The target is a DUF469 domain-containing protein from Gammaproteobacteria.

Target sequence: MTTSTKNRRLRKKLYLDEFAVMGFDFSCKLNAESGLDPEQFFDTLIDFIDAQDLMIDIGGSKFEFVGYVTTAARYGSATEANRTDLTALLSSIAGVEDVVVSEMTDAYYGM

Starting nanobody, numbered sequentially along the chain: QVQLVESGGGLVQAGDSLRLSCAASGRISKSYVMAWFRQAPGKEREFVAAIKWSDGSTYYADSVRGRFTISKDNAKNTVNLRMNSLKSEDTAIYYCAASVWGRGRDPKSPDNVIYWGQGTQVTVSS

This is the structural model for those sequences.
């Protein structure tokens, strides 16, 4: 049990303690021979993220995606259900391979 | 899918101001970074300015900092670029762009843009 010396307003401003924001990483690959359109995949992913009230940043290349997922709410965290649902989405798309969805990490201090 | 349409380009004199607008067809995700790039003849597309859709944070190329202002209008689903103190070096085709701000991605690189507009010509005469 860690006790912060900062007051509540400062803890909130700095995303500390009870205001920590937790998110998760994912990665996957698109099989270039599958006929899956990378733009269509991206649109599907973004629509899912938005519908779940999440926010994502994405890197990688045309056929190799990496991303970090957090809540779209100003305060709060992604949930285990969000991780499970994203895993299910990615695994359900023909042409998507090597799906990995990580454990939760702190979005501001765990990188 | 998002389609981007720029407007507001034209021929102006050095020292003038000009306002570009980019209308998006469809919802702009909170995950998006909306940006302006430009391409002068014989040069590569270069970053001009960006705005995070989620919180309105802005970013500028050094060459335009202090002269250009990027802004957004959530209600109109638009991104705007006000260009003040224009110089002949600002002559270019200006492109609206959408990208996702990513860990390890360079938001200033045109290679990371997902959607491009068709561009609008800005010509600054001496």
């Amino acid at each position: 049990m860690t006790t912060s010396t900062k007051n509540r307003r400062l803890r909130k401003k700095l995303y500390l303690d009870e205001f920590a924001v937790m998110g998760f990483d994912f990665s996957c690959k698109l099989n270039a021979e599958s006929g899956l359109d990378p733009e269509q995949f991206f649109d599907t992913l973004i629509d899912f993220i938005d519908a779940q009230d999440l926010m994502i940043d994405i890197g990688g290349s045309k056929f190799e995606f990496v991303g970090y997922v957090t809540t779209a709410a100003r305060y709060g965290s992604a949930t285990e259900a969000n991780r499970t649902d994203l895993t299910a989405l990615l695994s359900s798309i023909a042409g998507v391979e090597d799906v990995v969805v990580s454990e939760m990490t702190d979005a501001y201090y765990g990188m | 899918q998002v389609q981007l349409v720029e407007s507001g380009g034209g021929l102006v004199q050095a020292g003038d101001s000009l306002r570009l607008s980019c209308a998006a067809s469809g919802r702009i995700s909170k995950s998006y970074v909306m940006a302006w790039f430009r391409q002068a003849p014989g040069k590569e597309r270069e970053f001009v300015a960006a705005i995070k859709w989620s919180d309105g944070s802005t970013y500028y190329a050094d060459s335009v900092r202090g002269r250009f202002t990027i802004s957004k209008d959530n209600a109109k689903n638009t991104v705007n670029l006000r260009m003040n103190s224009l110089k002949s070096e600002d002559t270019a085709i200006y492109y609206c762009a959408a990208s996702v701000w990513g860990r390890g991605r360079d938001p200033k690189s045109p290679d990371n843009v997902i959607y491009w507009g068709q561009g609008t010509q800005v010509t600054v005469s001496s």

All structures and substitution effects described here are inferred from predictions, not measured.

In the first round, changing the binder's Ser31 to Ala lowers the predicted affinity sharply. This CDR1 serine rests against target Ile56 and hydrogen-bonds to its backbone. Alanine lacks the hydroxyl, and the variant cannot be placed reliably on the target, which suggests that this bond anchors the loop.

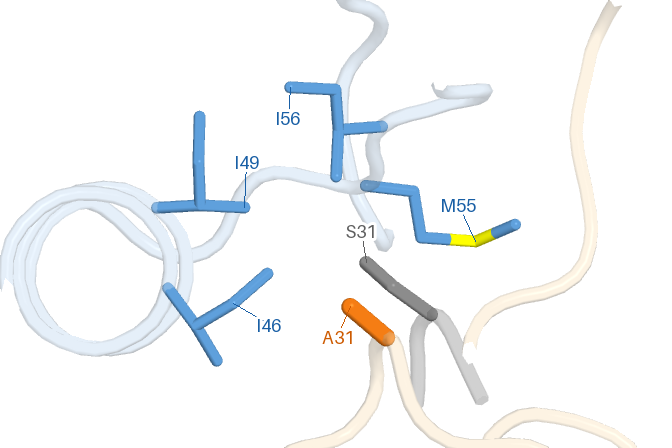
Ser31 to Ala near target Ile46, Ile49, Met55 and Ile56, with the old side chain gray, the new one orange and the target's residues blue. Throughout, dashed lines are the polar contacts of just the one model drawn; some don't hold up in repeat predictions, and the text doesn't count them.

Changing Arg105 to Asp in CDR3 seems to leave the predicted affinity intact. Arginine lies against target Ile58 and Gly59 and hydrogen-bonds to the Ile58 backbone, whereas the shorter aspartate only grazes them. Those contacts appear dispensable, and the starting design stands.

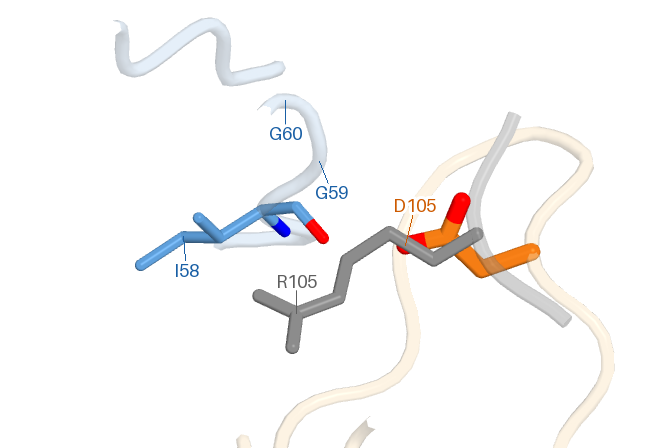
Arg105 to Asp beside target Ile58, Gly59 and Gly60.

Relative to the best design so far, Arg27 to Lys in CDR1 is predicted to bind about the same. Arginine forms a salt bridge with target Asp50, while lysine keeps the charge but finds no lasting partner. The bridge apparently contributes little, and the substitution is not kept.

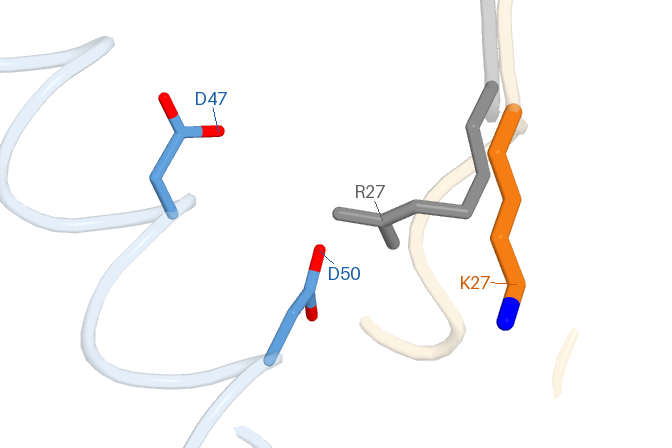
Arg27 to Lys near target Asp47 and Asp50.

In the next round, Val100 to Leu in CDR3 makes the modelled binder stickier toward the target. Valine meets target Phe42, Asp57 and Ile58, and leucine retains the two hydrophobic partners, which its longer side chain may fit better. Elsewhere, the binder's Gln1 and Lys30 gain backbone hydrogen bonds to target Asp43 and Asp50, respectively, and Lys30 reaches target Ala72. Leu100 is carried forward.

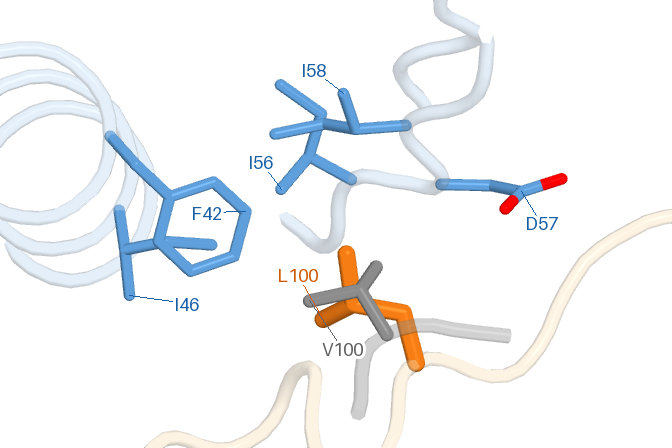
Val100 to Leu among target Phe42, Ile46, Ile56, Asp57 and Ile58.

If Tyr115 to Trp is tested, it is expected to come out level with the best design so far. At this stage the CDR3 tyrosine only brushes target Phe42 and Asp43. The larger tryptophan settles against Phe42 without evident benefit, so tyrosine stays.

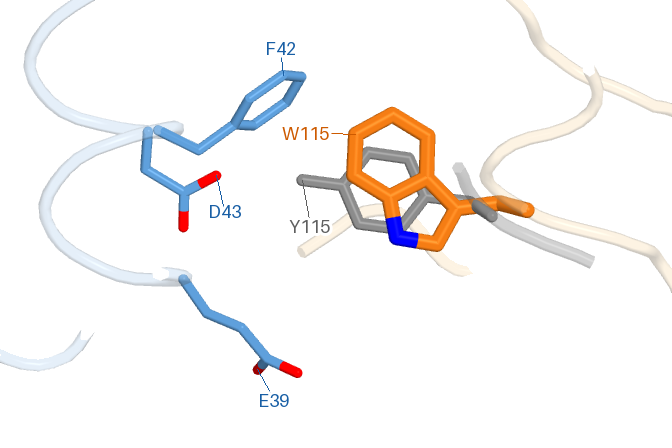
Tyr115 to Trp near target Glu39, Phe42 and Asp43.

For the Arg103 to Tyr variant, the computed affinity declines. This CDR3 arginine forms a salt bridge with target Asp25 and lies against Tyr68, Ala107 and Met111. Tyrosine exchanges all of this for a backbone hydrogen bond to target Asp57, apparently a poor trade in this setting. The binder's Gln1 and Arg105 also lose contacts, and the substitution is set aside.

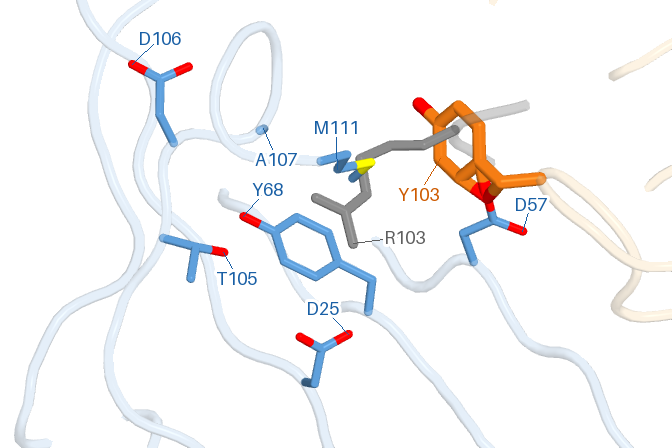
Arg103 to Tyr with target Asp25, Asp57, Tyr68, Ala107 and Met111.

Leu100 to Glu appears to diminish the predicted affinity greatly. Leucine sits against target Phe42 and Ile58, and with glutamate no dependable binding arrangement emerges. Burying a carboxylate on this hydrophobic patch, close to target Asp43 and Asp57, is probably costly. Leucine remains.

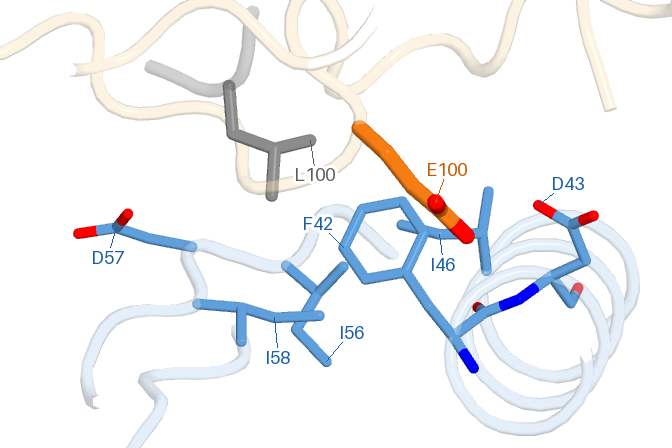
Leu100 to Glu, laid onto the earlier design's pose, near target Phe42, Asp43, Ile46, Asp57 and Ile58.

Compared with the best design so far, Arg103 to Tyr together with Arg105 to Glu is predicted to bind better. Tyr103 leaves the patch around target Asp25 to rest on Asp57. Glu105 makes no persistent contact, giving up arginine's salt bridge to target Asp57 and hydrogen bond to Ile58.

The binder shifts, so that its Leu100 pairs backbone to backbone with target Ile58 and its Tyr32 meets target Ile46. Its Lys30 trades target Asp50, Asp53 and Ala72 for Met55. Since Tyr103 alone fares worse, the gain may come from the two substitutions jointly allowing CDR3 to settle along the target strand. Both are carried forward.

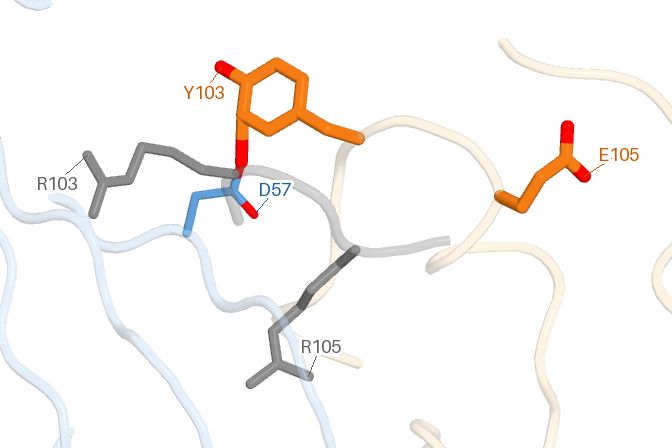
Arg103 to Tyr and Arg105 to Glu near target Asp57, with the old binder laid onto the new pose.

Combining Leu100 to Ile with Asp111 to Ala, both in CDR3, renders the modelled binder less sticky. Isoleucine keeps target Phe42, Ile46 and Ile58 and adds Ile56 and Asp57, but loses the backbone pairing with Ile58, which passes to the binder's Trp101. Ala111 gains a backbone hydrogen bond to target Lys62, which aspartate hardly reaches. Trp101, however, no longer lies against target Phe42, Ile58 and Gly59. That may explain the decline, though neither substitution can be singled out, and neither is kept.

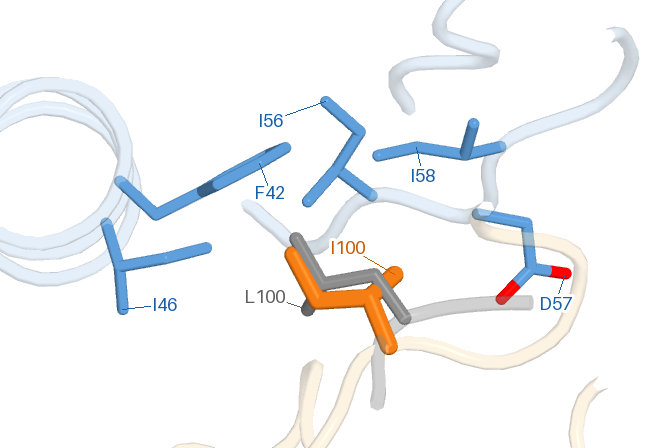
Leu100 to Ile among target Phe42, Ile46, Ile56, Asp57 and Ile58.

On testing, the binder's Ser57 to Asn, in CDR2, is expected to finish ahead of the best design so far. Neither side chain makes stable contact with the target. The binder's Ser29 newly touches target Ile46, but the contacts offer no clear explanation for the gain. Asn57 is carried forward.

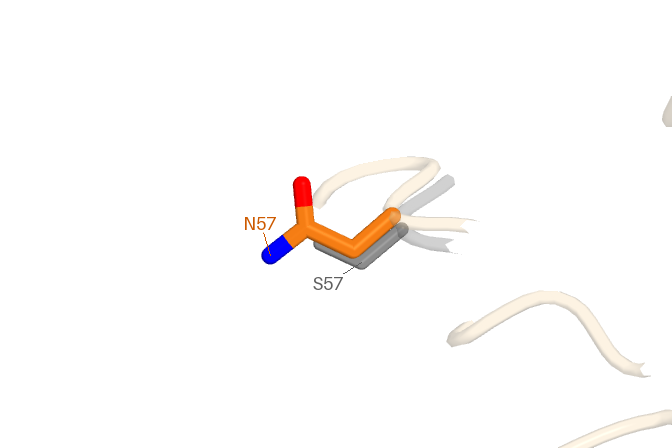
The binder's Ser57 to Asn, with no target residue close enough to be drawn.

With Ser31 to Ala made in this updated design, the predicted affinity falls steeply. The serine still rests on target Ile56 and bonds to its backbone, and alanine again leaves the complex without a reliable arrangement. The hydroxyl seems essential in both settings, and serine stays.

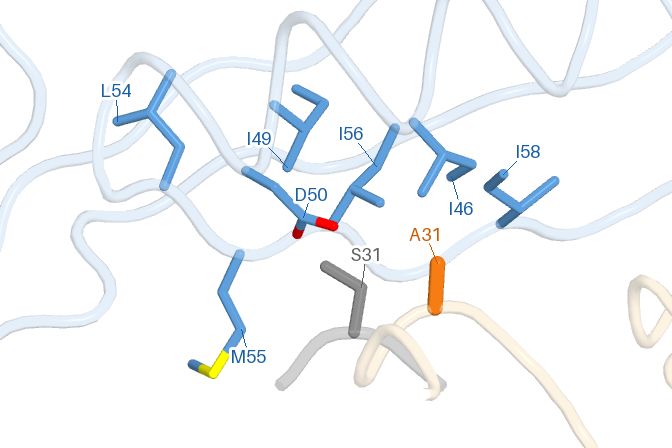
Ser31 to Ala near target Ile46, Ile49, Met55, Ile56 and Ile58.

Ser29 to Asp with Tyr32 to Pro, both in CDR1, seems to weaken the modelled binding severely. Both original residues touch target Ile46, and Ser29 hydrogen-bonds to target Asp50. Asp29 loses these contacts, while Pro32 lies on target Ile58 instead. The binder shifts, its Arg27 gaining salt bridges to target Asp47 and Asp50, but its Ser31 loses the bond to Ile56 and its Lys30 leaves Met55 and Ala72. Repulsion from Asp50 or proline's rigid backbone could be responsible, and both substitutions are dropped.

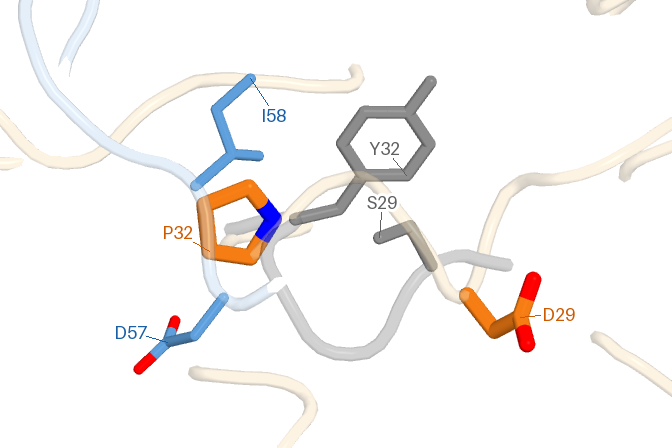
Ser29 to Asp and Tyr32 to Pro near target Asp57 and Ile58, with the old binder laid onto the new pose.

Against the best design so far, Trp101 to Asn plus Asn112 to Ile, both in CDR3, is predicted to bind worse. Tryptophan spans target Phe42, Ile58, Gly59 and Lys62 and hydrogen-bonds to the Gly60 backbone, whereas Asn101 merely skims Ile58. Ile112 reaches target Phe42 and Ser61, where Asn112 only grazes the neighbouring loop. The binder's Gly102 and Val113 lose their backbone bonds to target Asp57 and Lys62. The new packing apparently cannot offset these losses, and the pair is discarded.

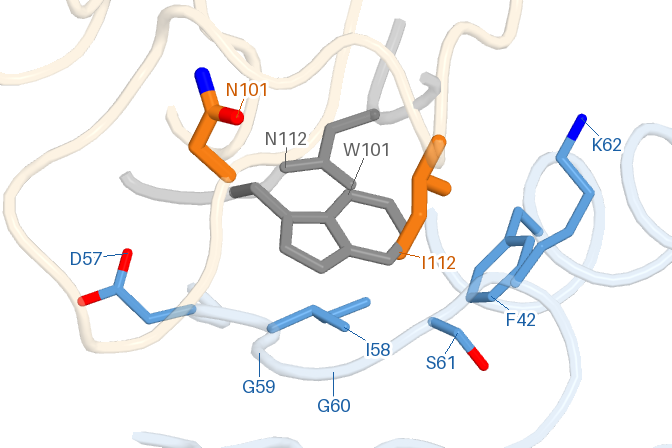
Trp101 to Asn and Asn112 to Ile beside target Phe42, Ile58, Gly59, Gly60, Ser61 and Lys62.

Trp101 to Ala alone leaves the binder far less sticky in the prediction. A methyl group cannot cover the surface from target Phe42 to Lys62 and scarcely reaches Ile58. The binder's Gly102 again loses target Asp57, and its Ser29 loses Ile46. The indole ring thus appears central to the interface and is retained.

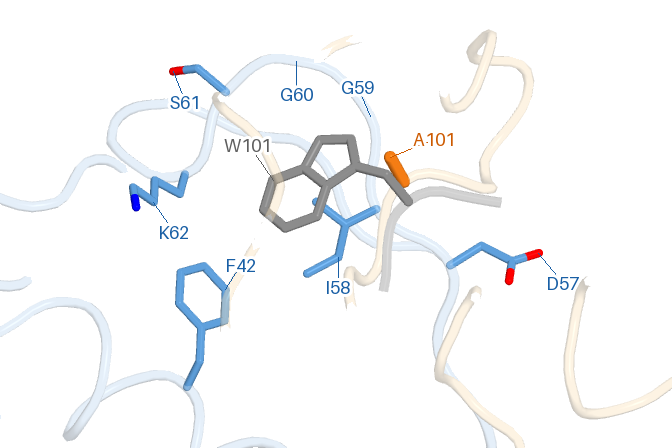
Trp101 to Ala beside target Phe42, Ile58, Gly59, Gly60 and Lys62.

If Ile114 to Tyr in CDR3 is tested, it is expected to fall far behind the best design so far. Isoleucine rests on target Phe42, and the tyrosine variant yields no trustworthy placement. Its longer, polar-tipped ring may not fit this space, so isoleucine stays.

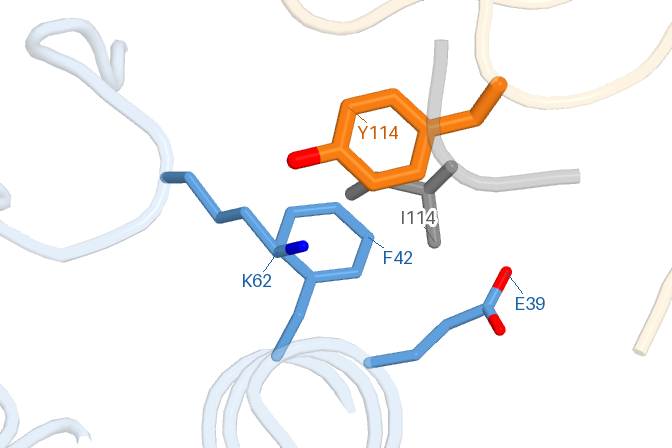
Ile114 to Tyr near target Glu39, Phe42 and Lys62.

For the variant combining Leu100 to Val with Tyr103 to Leu, the computed affinity drops substantially. Valine keeps leucine's contacts with target Ile46 and Ile58, including the backbone pairing, while Leu103 loses tyrosine's faint touch on target Asp57. The binder's Gly102 gains a backbone bond to Ile58 and its Ser29 loses Ile46. These small differences do not explain so large a decline, although it agrees with the earlier preference for leucine at position 100. Neither substitution is kept.

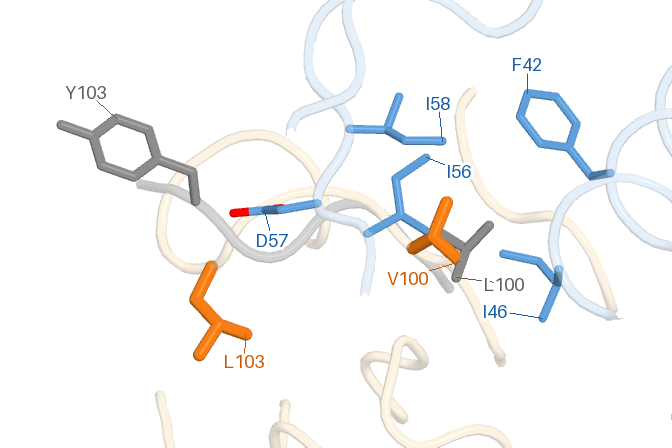
Leu100 to Val and Tyr103 to Leu, with target Phe42, Ile46, Ile56, Asp57 and Ile58.

The best design overall carries Ser57 to Asn, Val100 to Leu, Arg103 to Tyr and Arg105 to Glu. It is predicted to bind far better than the starting nanobody, with a confidently modelled interface.

Final sequence: QVQLVESGGGLVQAGDSLRLSCAASGRISKSYVMAWFRQAPGKEREFVAAIKWSDGNTYYADSVRGRFTISKDNAKNTVNLRMNSLKSEDTAIYYCAASLWGYGEDPKSPDNVIYWGQGTQVTVSS

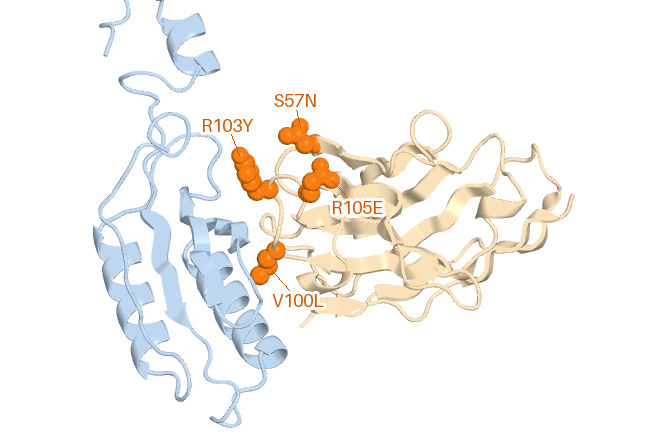
The whole final complex, with the target pale blue, the binder pale orange and the side chains that differ from the start as orange spheres.

The predictions favor a binder that covers the target's hydrophobic Phe42, Ile46 and Ile58 while hydrogen-bonding to the strand and loop from Ile56 to Lys62. The best-supported binder positions are 31, a small hydroxyl for the Ile56 backbone; 100, leucine against Ile46 and Ile58; 101, a broad indole reaching from Phe42 to the loop; and 114, an aliphatic side chain on Phe42. Ser29, Lys30 and Tyr32 support the CDR1 side, although none is varied alone. Tyr103 is favored in company with Glu105, and Asn57 for reasons that remain unclear.

The predictions disfavor removing the hydroxyl at 31, placing an acid at 100, shrinking 101, putting tyrosine at 114, or combining aspartate at 29 with proline at 32. Positions 27 and 115 tolerate similar side chains, and although the target surface is acidic, the favored design does without the salt bridges of the binder's arginines.